Side-chain recognition between a minibinder and a TlpA family reductase

The target was a TlpA family protein disulfide reductase from Acidobacteriota.

Target sequence: MIGSPAPDFTVQDSDHTVSLHDLKGKPVVLNFWTSWCKPCIDEMPSLVQLQKRMGNRVTVLAVSWDEDDRAYHQFLQDYKVDLLTVRDGRAMSRTLYGSTGQPETFIIDASGKIRRKIVGATNWSDPLMIDYLKAL

Starting binder sequence: SELDYEFSGISEPARKQLRSLAEQYRAFGGSTTLESLLDIGERHAKKYSPNADSASIKEFLRRLVAQQ

Structure prediction before any mutation:
């Protein structure tokens, strides 16, 4: 819901506990994916590069809906995913955000409001996207 | 189930994983094509059933996705 507060959540897996409210103070790129989603896999390298380019100006949070923990971790290793990641194995965040597909990405500003919803894979190296995020 | 019996050459853990995958695909597969799901699902299932035939794994998953 664009213009509304992003629904808060806390997700814990074997690696992390992530609460969305703890990320306030800078823009958040909230990406929903799974290791079996080909378009998610295809966009992941540019999403990793986005985090590198933006440094501490933005937090990329990659929330997986994988039910299979081994598949999730194997993907992180194989693709060297250097992002803040957490596995929401019950896909609670999918229900919370009303998502019907993947990948879906929500751009959340520093105050925690949803500014954009992006449906489907995107090239996160696009200069227009980078300029947009810098202007938030 | 009758489908489990037909595909008993796939290990029970792999069949369980594939059933869960088919359910997830129907619920939120998005723009993931069936063909790519079959390829990726086969690779994942081999972790639980390394000796199972690849064509059998893909056919089992295809049948599961087609179920309502």
């Amino acid at each position: 819901m664009i213009g509304s507060p992003a629904p808060d959540f806390t997700v814990q897996d074997s690696d992390h506990t992530v609460s969305l409210h703890d990320l306030k103070g800078k823009p958040v790129v909230l990406n929903f994916w799974t290791s079996w989603c080909k378009p998610c896999i295809d966009e992941m390298p540019s999403l990793v590069q986005l985090q590198k380019r933006m440094g501490n100006r933005v937090t990329v949070l990659a929330v997986s809906w994988d039910e299979d923990d081994r598949a999730y971790h194997q993907f992180l290793q194989d693709y060297k995913v250097d992002l803040l990641t957490v596995r929401d194995g019950r896909a609670m965040s999918r229900t919370l955000y009303g998502s019907t597909g993947q990948p879906e990405t929500f751009i959340i500003d520093a105050s925690g409001k949803i500014r954009r919803k992006i449906v489907g894979a995107t090239n996160w190296s696009d200069p227009l996207m980078i300029d947009y995020l810098k202007a938030l | 189930s009758e489908l489990d019996y037909e595909f008993s050459g796939i290990s029970e853990p792999a069949r369980k994983q594939l059933r869960s995958l088919a359910e997830q695909y129907r619920a939120f597969g998005g723009s993931t094509t069936l063909e790519s799901l079959l390829d990726i699902g086969e690779r994942h299932a081999k972790k639980y059933s390394p000796n199972a035939d690849s064509a059998s794994i893909k056919e089992f998953l295809r049948r599961l996705v087609a179920q309502q």

All structures and effects on binding described here came from computation rather than measurement.

The first trial applied Ser20Arg + Lys47Tyr to the starting binder, which served as the reference. Ser20, in helix 2, had hydrogen-bonded to target Glu67, while Lys47, in helix 3, had only grazed target Gln74. The variant ranked lower and could not be placed reliably on the target. Loss of the short serine hydrogen bond may have contributed, but the two effects could not be separated.

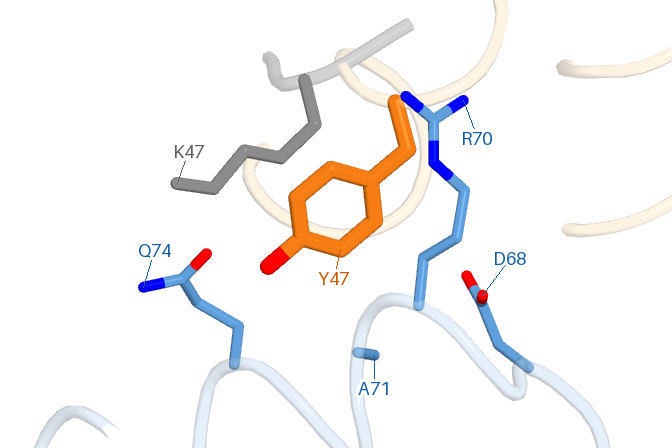
Lys47Tyr, with the old side chain in gray, the new one in orange, and target Asp68, Arg70, Ala71 and Gln74 in blue. Throughout, dashed lines are the polar contacts of just the one model drawn; the discussion ignores those that don't recur across predictions.

Tyr25Phe + Gly30Ser altered two light contacts, those of helix 2 residue Tyr25 with target Trp36 and of loop residue Gly30 with target Gly101 and Gln102. The pair was computed to be unfavorable, and no dependable bound structure emerged. Either the missing hydroxyl or reduced backbone freedom in the loop could have been responsible.

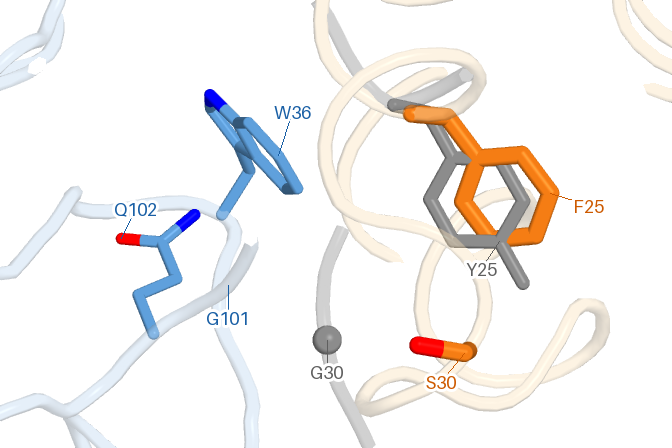
Tyr25Phe + Gly30Ser laid onto the reference pose, near target Trp36, Gly101 and Gln102.

Phe28Met replaced a loop residue whose ring lay against target Trp36, Trp65, Arg94 and Gln102. This mutation ranked lower, leaving the binding arrangement uncertain. Methionine is hydrophobic too, so the site probably favored the broad, rigid face of an aromatic ring.

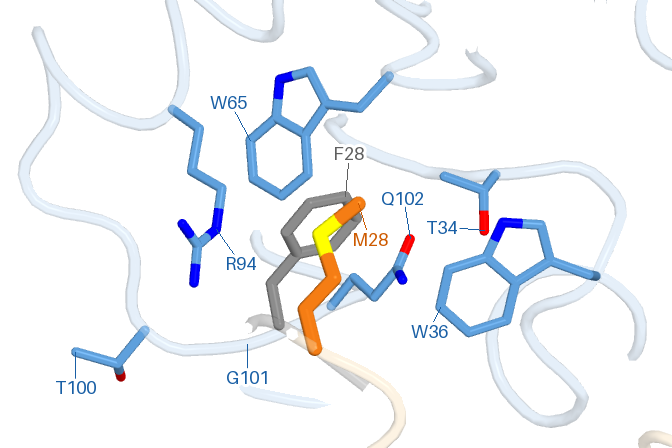
Phe28Met among target Trp36, Trp65, Arg94 and Gln102.

Gly30Ala + His44Met changed the glycine beside target Gly101 and Gln102, along with a helix 3 histidine that rested on target Ser35, Trp36 and Ala71. The computed effect was unfavorable. With no well-defined complex, a stiffer loop could not be distinguished from loss of the imidazole ring as the cause.

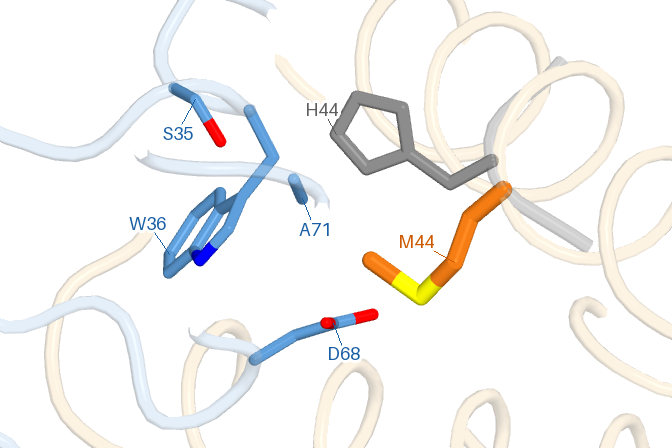
His44Met laid onto the reference pose, beside target Ser35, Trp36, Asp68 and Ala71.

In helix 3, Tyr48Met exchanged a side chain that both touched and hydrogen-bonded to target Asp68. The variant ranked lower and had no convincing placement. In this background, a flexible thioether apparently offered too little in return for the tyrosine contacts.

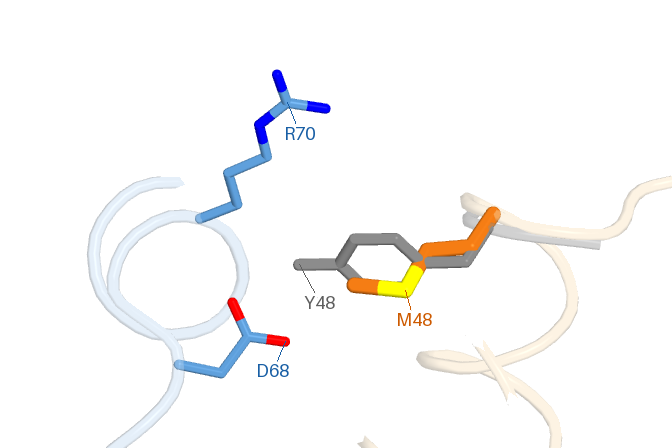
Tyr48Met laid onto the reference pose, with target Asp68 and Arg70.

Ser36Glu lengthened a helix 3 side chain that lay against target Lys38. It was computed to be favorable, and the variant became the reference. Glu36 kept the contact, while binder Thr32 gained a hydrogen bond to the backbone of the same lysine. A negative charge plausibly suited this neighbor, although no salt bridge was modelled.

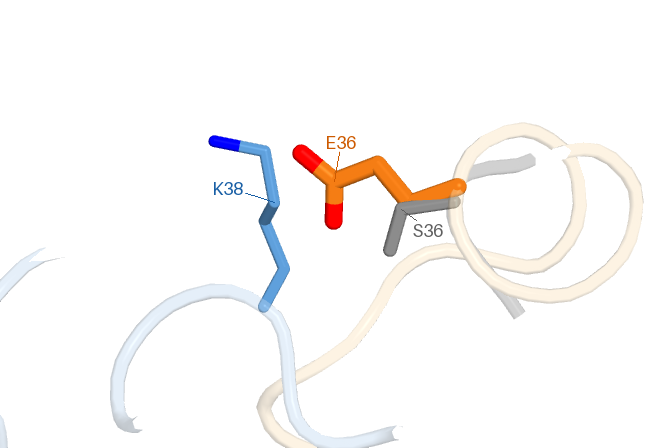
Ser36Glu next to target Lys38.

With Glu36 in place, Ile40Val shortened a helix 3 residue in contact with target Trp36 and Lys38. It ranked far lower, and the binder's position became uncertain. Valine keeps the branching of isoleucine but lacks one carbon, suggesting that the extra reach mattered for nonpolar packing.

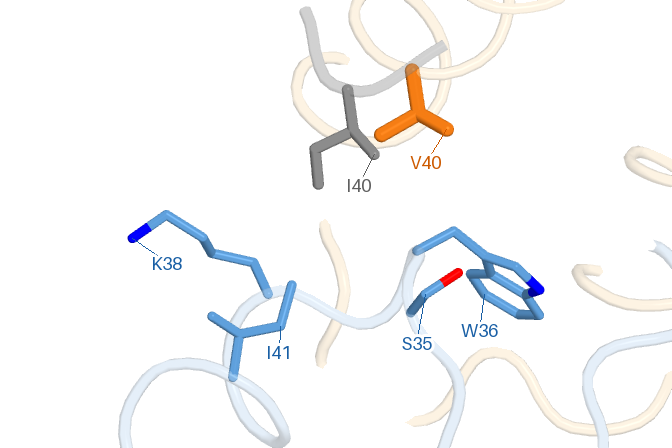
Ile40Val with target Ser35, Trp36, Lys38 and Ile41.

Gln24Arg put a positive charge in helix 2, where glutamine had leaned on target Trp36 and Glu67. The mutation was computed to be strongly unfavorable and gave no reliable complex. Despite the nearby acid, arginine may have been too large for the space beside the tryptophan.

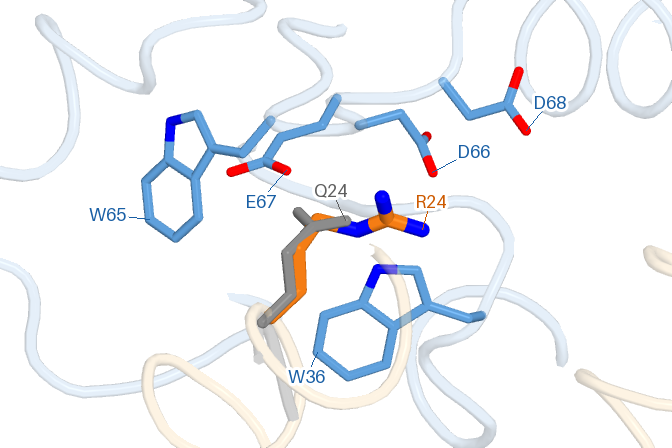
Gln24Arg laid onto the reference pose, near target Trp36, Trp65 and Glu67.

Ile40Leu + His44Leu changed successive turns of helix 3. Both original residues touched target Trp36, with Ile40 also reaching target Lys38 and His44 target Ser35. The variant ranked far lower, with its binding geometry unresolved. Altered branching at position 40 or loss of the polar ring at 44 might each have spoiled the fit.

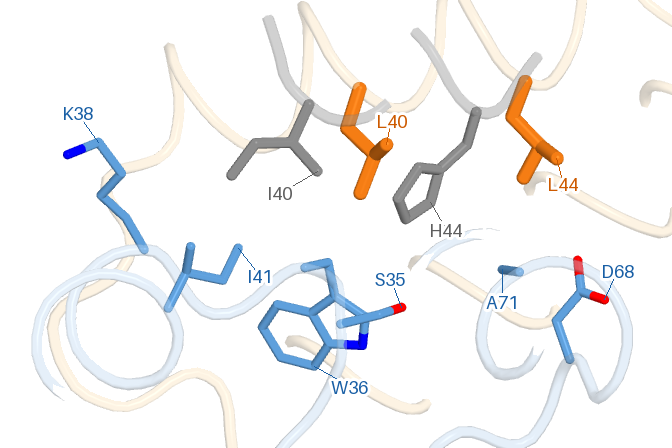
Ile40Leu + His44Leu facing target Ser35, Trp36, Lys38 and Ala71.

Phe28Asn substituted a small amide for the ring that met target Trp36, Trp65, Arg94 and Gln102. Its computed effect was strongly unfavorable. Asn28 packed only against Arg94, although its backbone hydrogen-bonded to Gln102 and binder Gln24 gained a hydrogen bond to target Trp36. These polar gains seemingly could not repay the lost packing against two tryptophans.

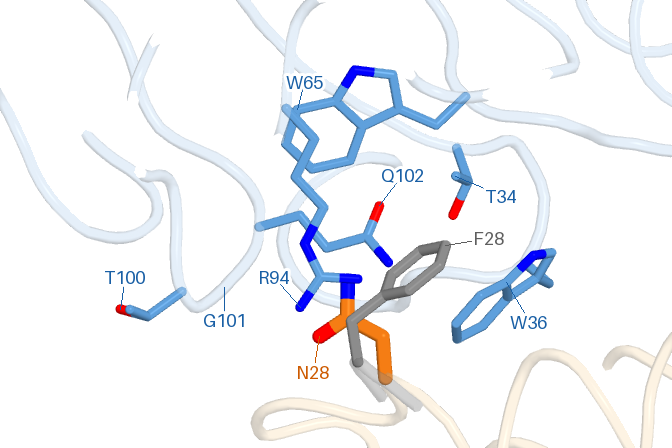
Phe28Asn among target Trp36, Trp65, Arg94 and Gln102.

Gly29Tyr added a large ring at a loop position that had only brushed target Trp36. The variant ranked far lower, and no trustworthy bound arrangement was found. The loop may have needed a conformation peculiar to glycine, or simply lacked room.

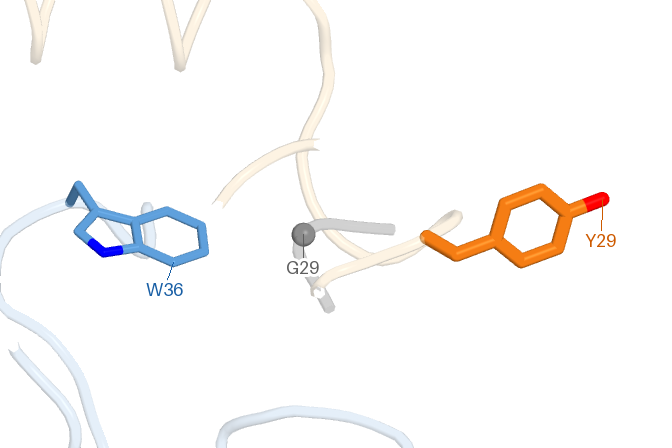
Gly29Tyr laid onto the reference pose, beside target Trp36.

Tyr25Leu changed the helix 2 tyrosine that made marginal contact with target Trp36. It was computed to be strongly unfavorable, with no clear docking geometry. So slight a contact did not explain the result; tyrosine may have supported the binder's own structure.

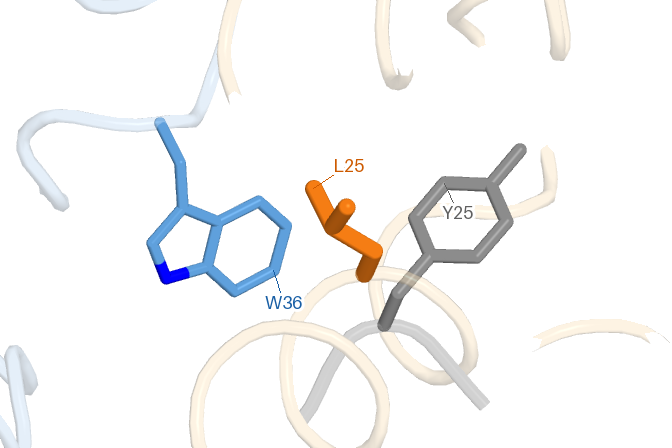
Tyr25Leu laid onto the reference pose, beside target Trp36.

Glu23Arg + Tyr48Leu paired a charge reversal in helix 2 with a smaller side chain in helix 3. Glu23 had no persistent target contact, whereas Tyr48 in this reference hydrogen-bonded to target Asp68 and lay against target Arg70. The variant ranked far higher and became the reference. Arg23 formed a salt bridge with target Glu67, and Leu48 kept the Arg70 contact without the hydrogen bond.

Elsewhere in the binder, Gln24 gained a hydrogen bond to target Trp36, Tyr25 settled against that ring, and Lys47 formed a salt bridge with target Asp78, while His44 lost its packing against target Ser35 and Trp36. Replacing an acid with a base near the target's acidic loop was a plausible source of the gain, but neither mutation was tested alone.

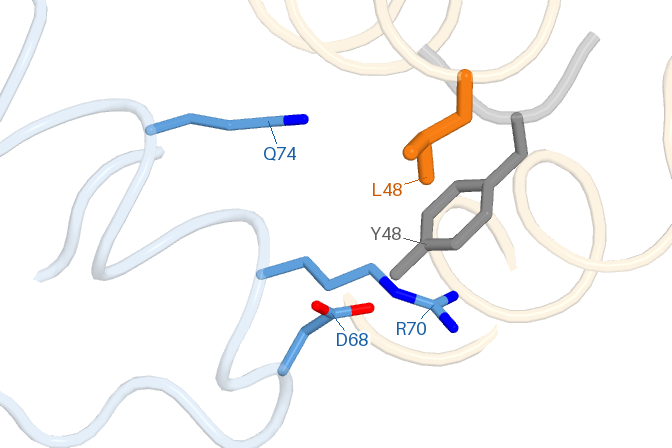
Tyr48Leu with target Asp68, Arg70 and Gln74.

Phe28Asn was then made in the new reference, where the ring still contacted target Trp36, Trp65, Arg94 and Gln102. It ranked far lower. Asn28 retained only Arg94, binder Gln24 lost its hydrogen bond to the backbone of target Trp65, and binder Ser31 lost both its contact with target Pro39 and its hydrogen bond to the backbone of target Gln102. The ring therefore appeared to help position its neighbors as well.

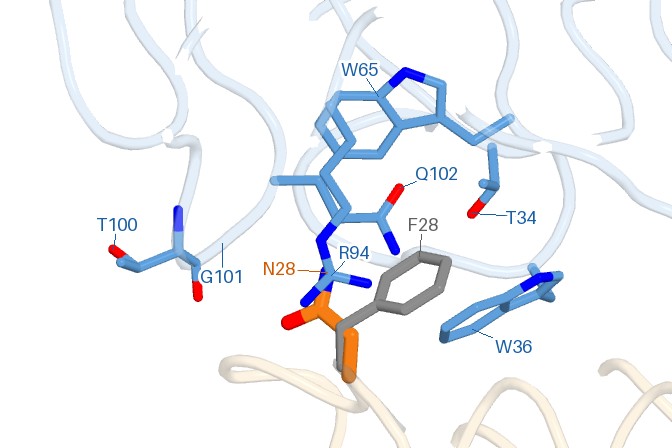
Phe28Asn in this background, with target Trp36, Trp65, Arg94 and Gln102.

Thr32Leu replaced the loop residue that hydrogen-bonded to the backbone of target Lys38. The change was computed to be strongly unfavorable, and the complex could not be modelled with confidence. Leucine is bulkier and has no hydroxyl, so it probably disrupted this polar attachment.

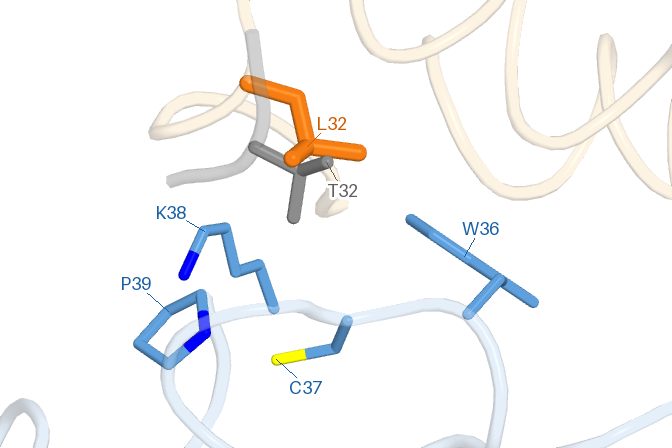
Thr32Leu near target Trp36, Cys37, Lys38 and Pro39.

Leu21Phe enlarged a helix 2 residue that rested against target Trp36. It ranked higher and was retained. Phe21 kept that contact and also reached target Ala71, while binder Phe28 gained a contact with target Thr34. The larger ring likely filled the nonpolar space between the tryptophan and the target helix more completely.

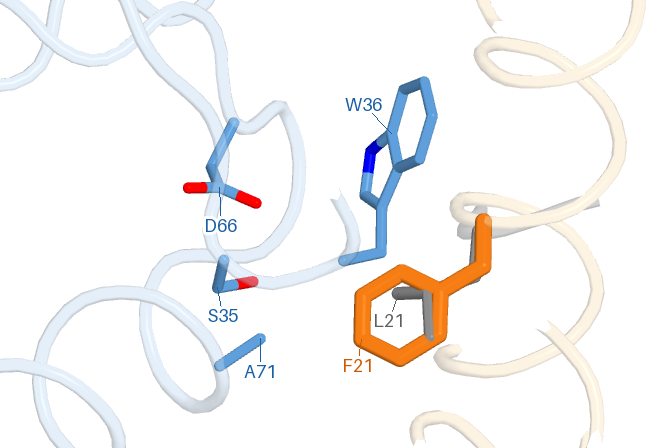
Leu21Phe with target Ser35, Trp36, Asp66 and Ala71.

The best design overall carried Leu21Phe + Glu23Arg + Ser36Glu + Tyr48Leu. It ranked far higher than the starting binder, and its interface was predicted with confidence.

Final binder sequence: SELDYEFSGISEPARKQLRSFARQYRAFGGSTTLEELLDIGERHAKKLSPNADSASIKEFLRRLVAQQ

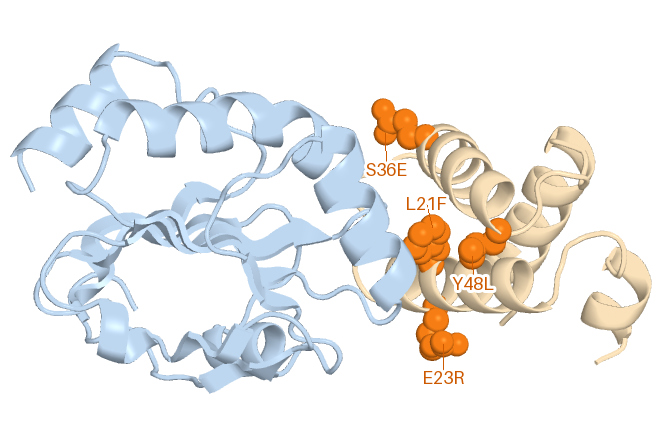
The final complex, with the target in pale blue, the binder in pale orange and the side chains that differ from the start as orange spheres.

Taken together, the predictions favored a binder that surrounded target Trp36 with aromatic and aliphatic side chains: Phe21, Tyr25, Phe28, Leu37 and Ile40. Phe28, which also reached target Trp65, Arg94 and Gln102, had the clearest support, outranking both methionine and asparagine. Compact polar residues suited the adjoining positions, where binder Gln24, Ser31 and Thr32 hydrogen-bonded to the target backbone. At the edges, the favored design matched charges, placing binder Arg23 by target Glu67, binder Glu36 by target Lys38 and binder Lys47 by target Asp78. Leucine was accommodated at position 48, at least alongside Arg23.

The predictions argued against the non-aromatic replacements tried at binder positions 25 and 28, valine at 40, arginine at 24, methionine at 48, and bulky side chains at loop positions 29 and 32. They also leaned toward keeping Ser20, Gly30, His44 and Lys47, though less firmly, because those residues were changed only in pairs of mutations.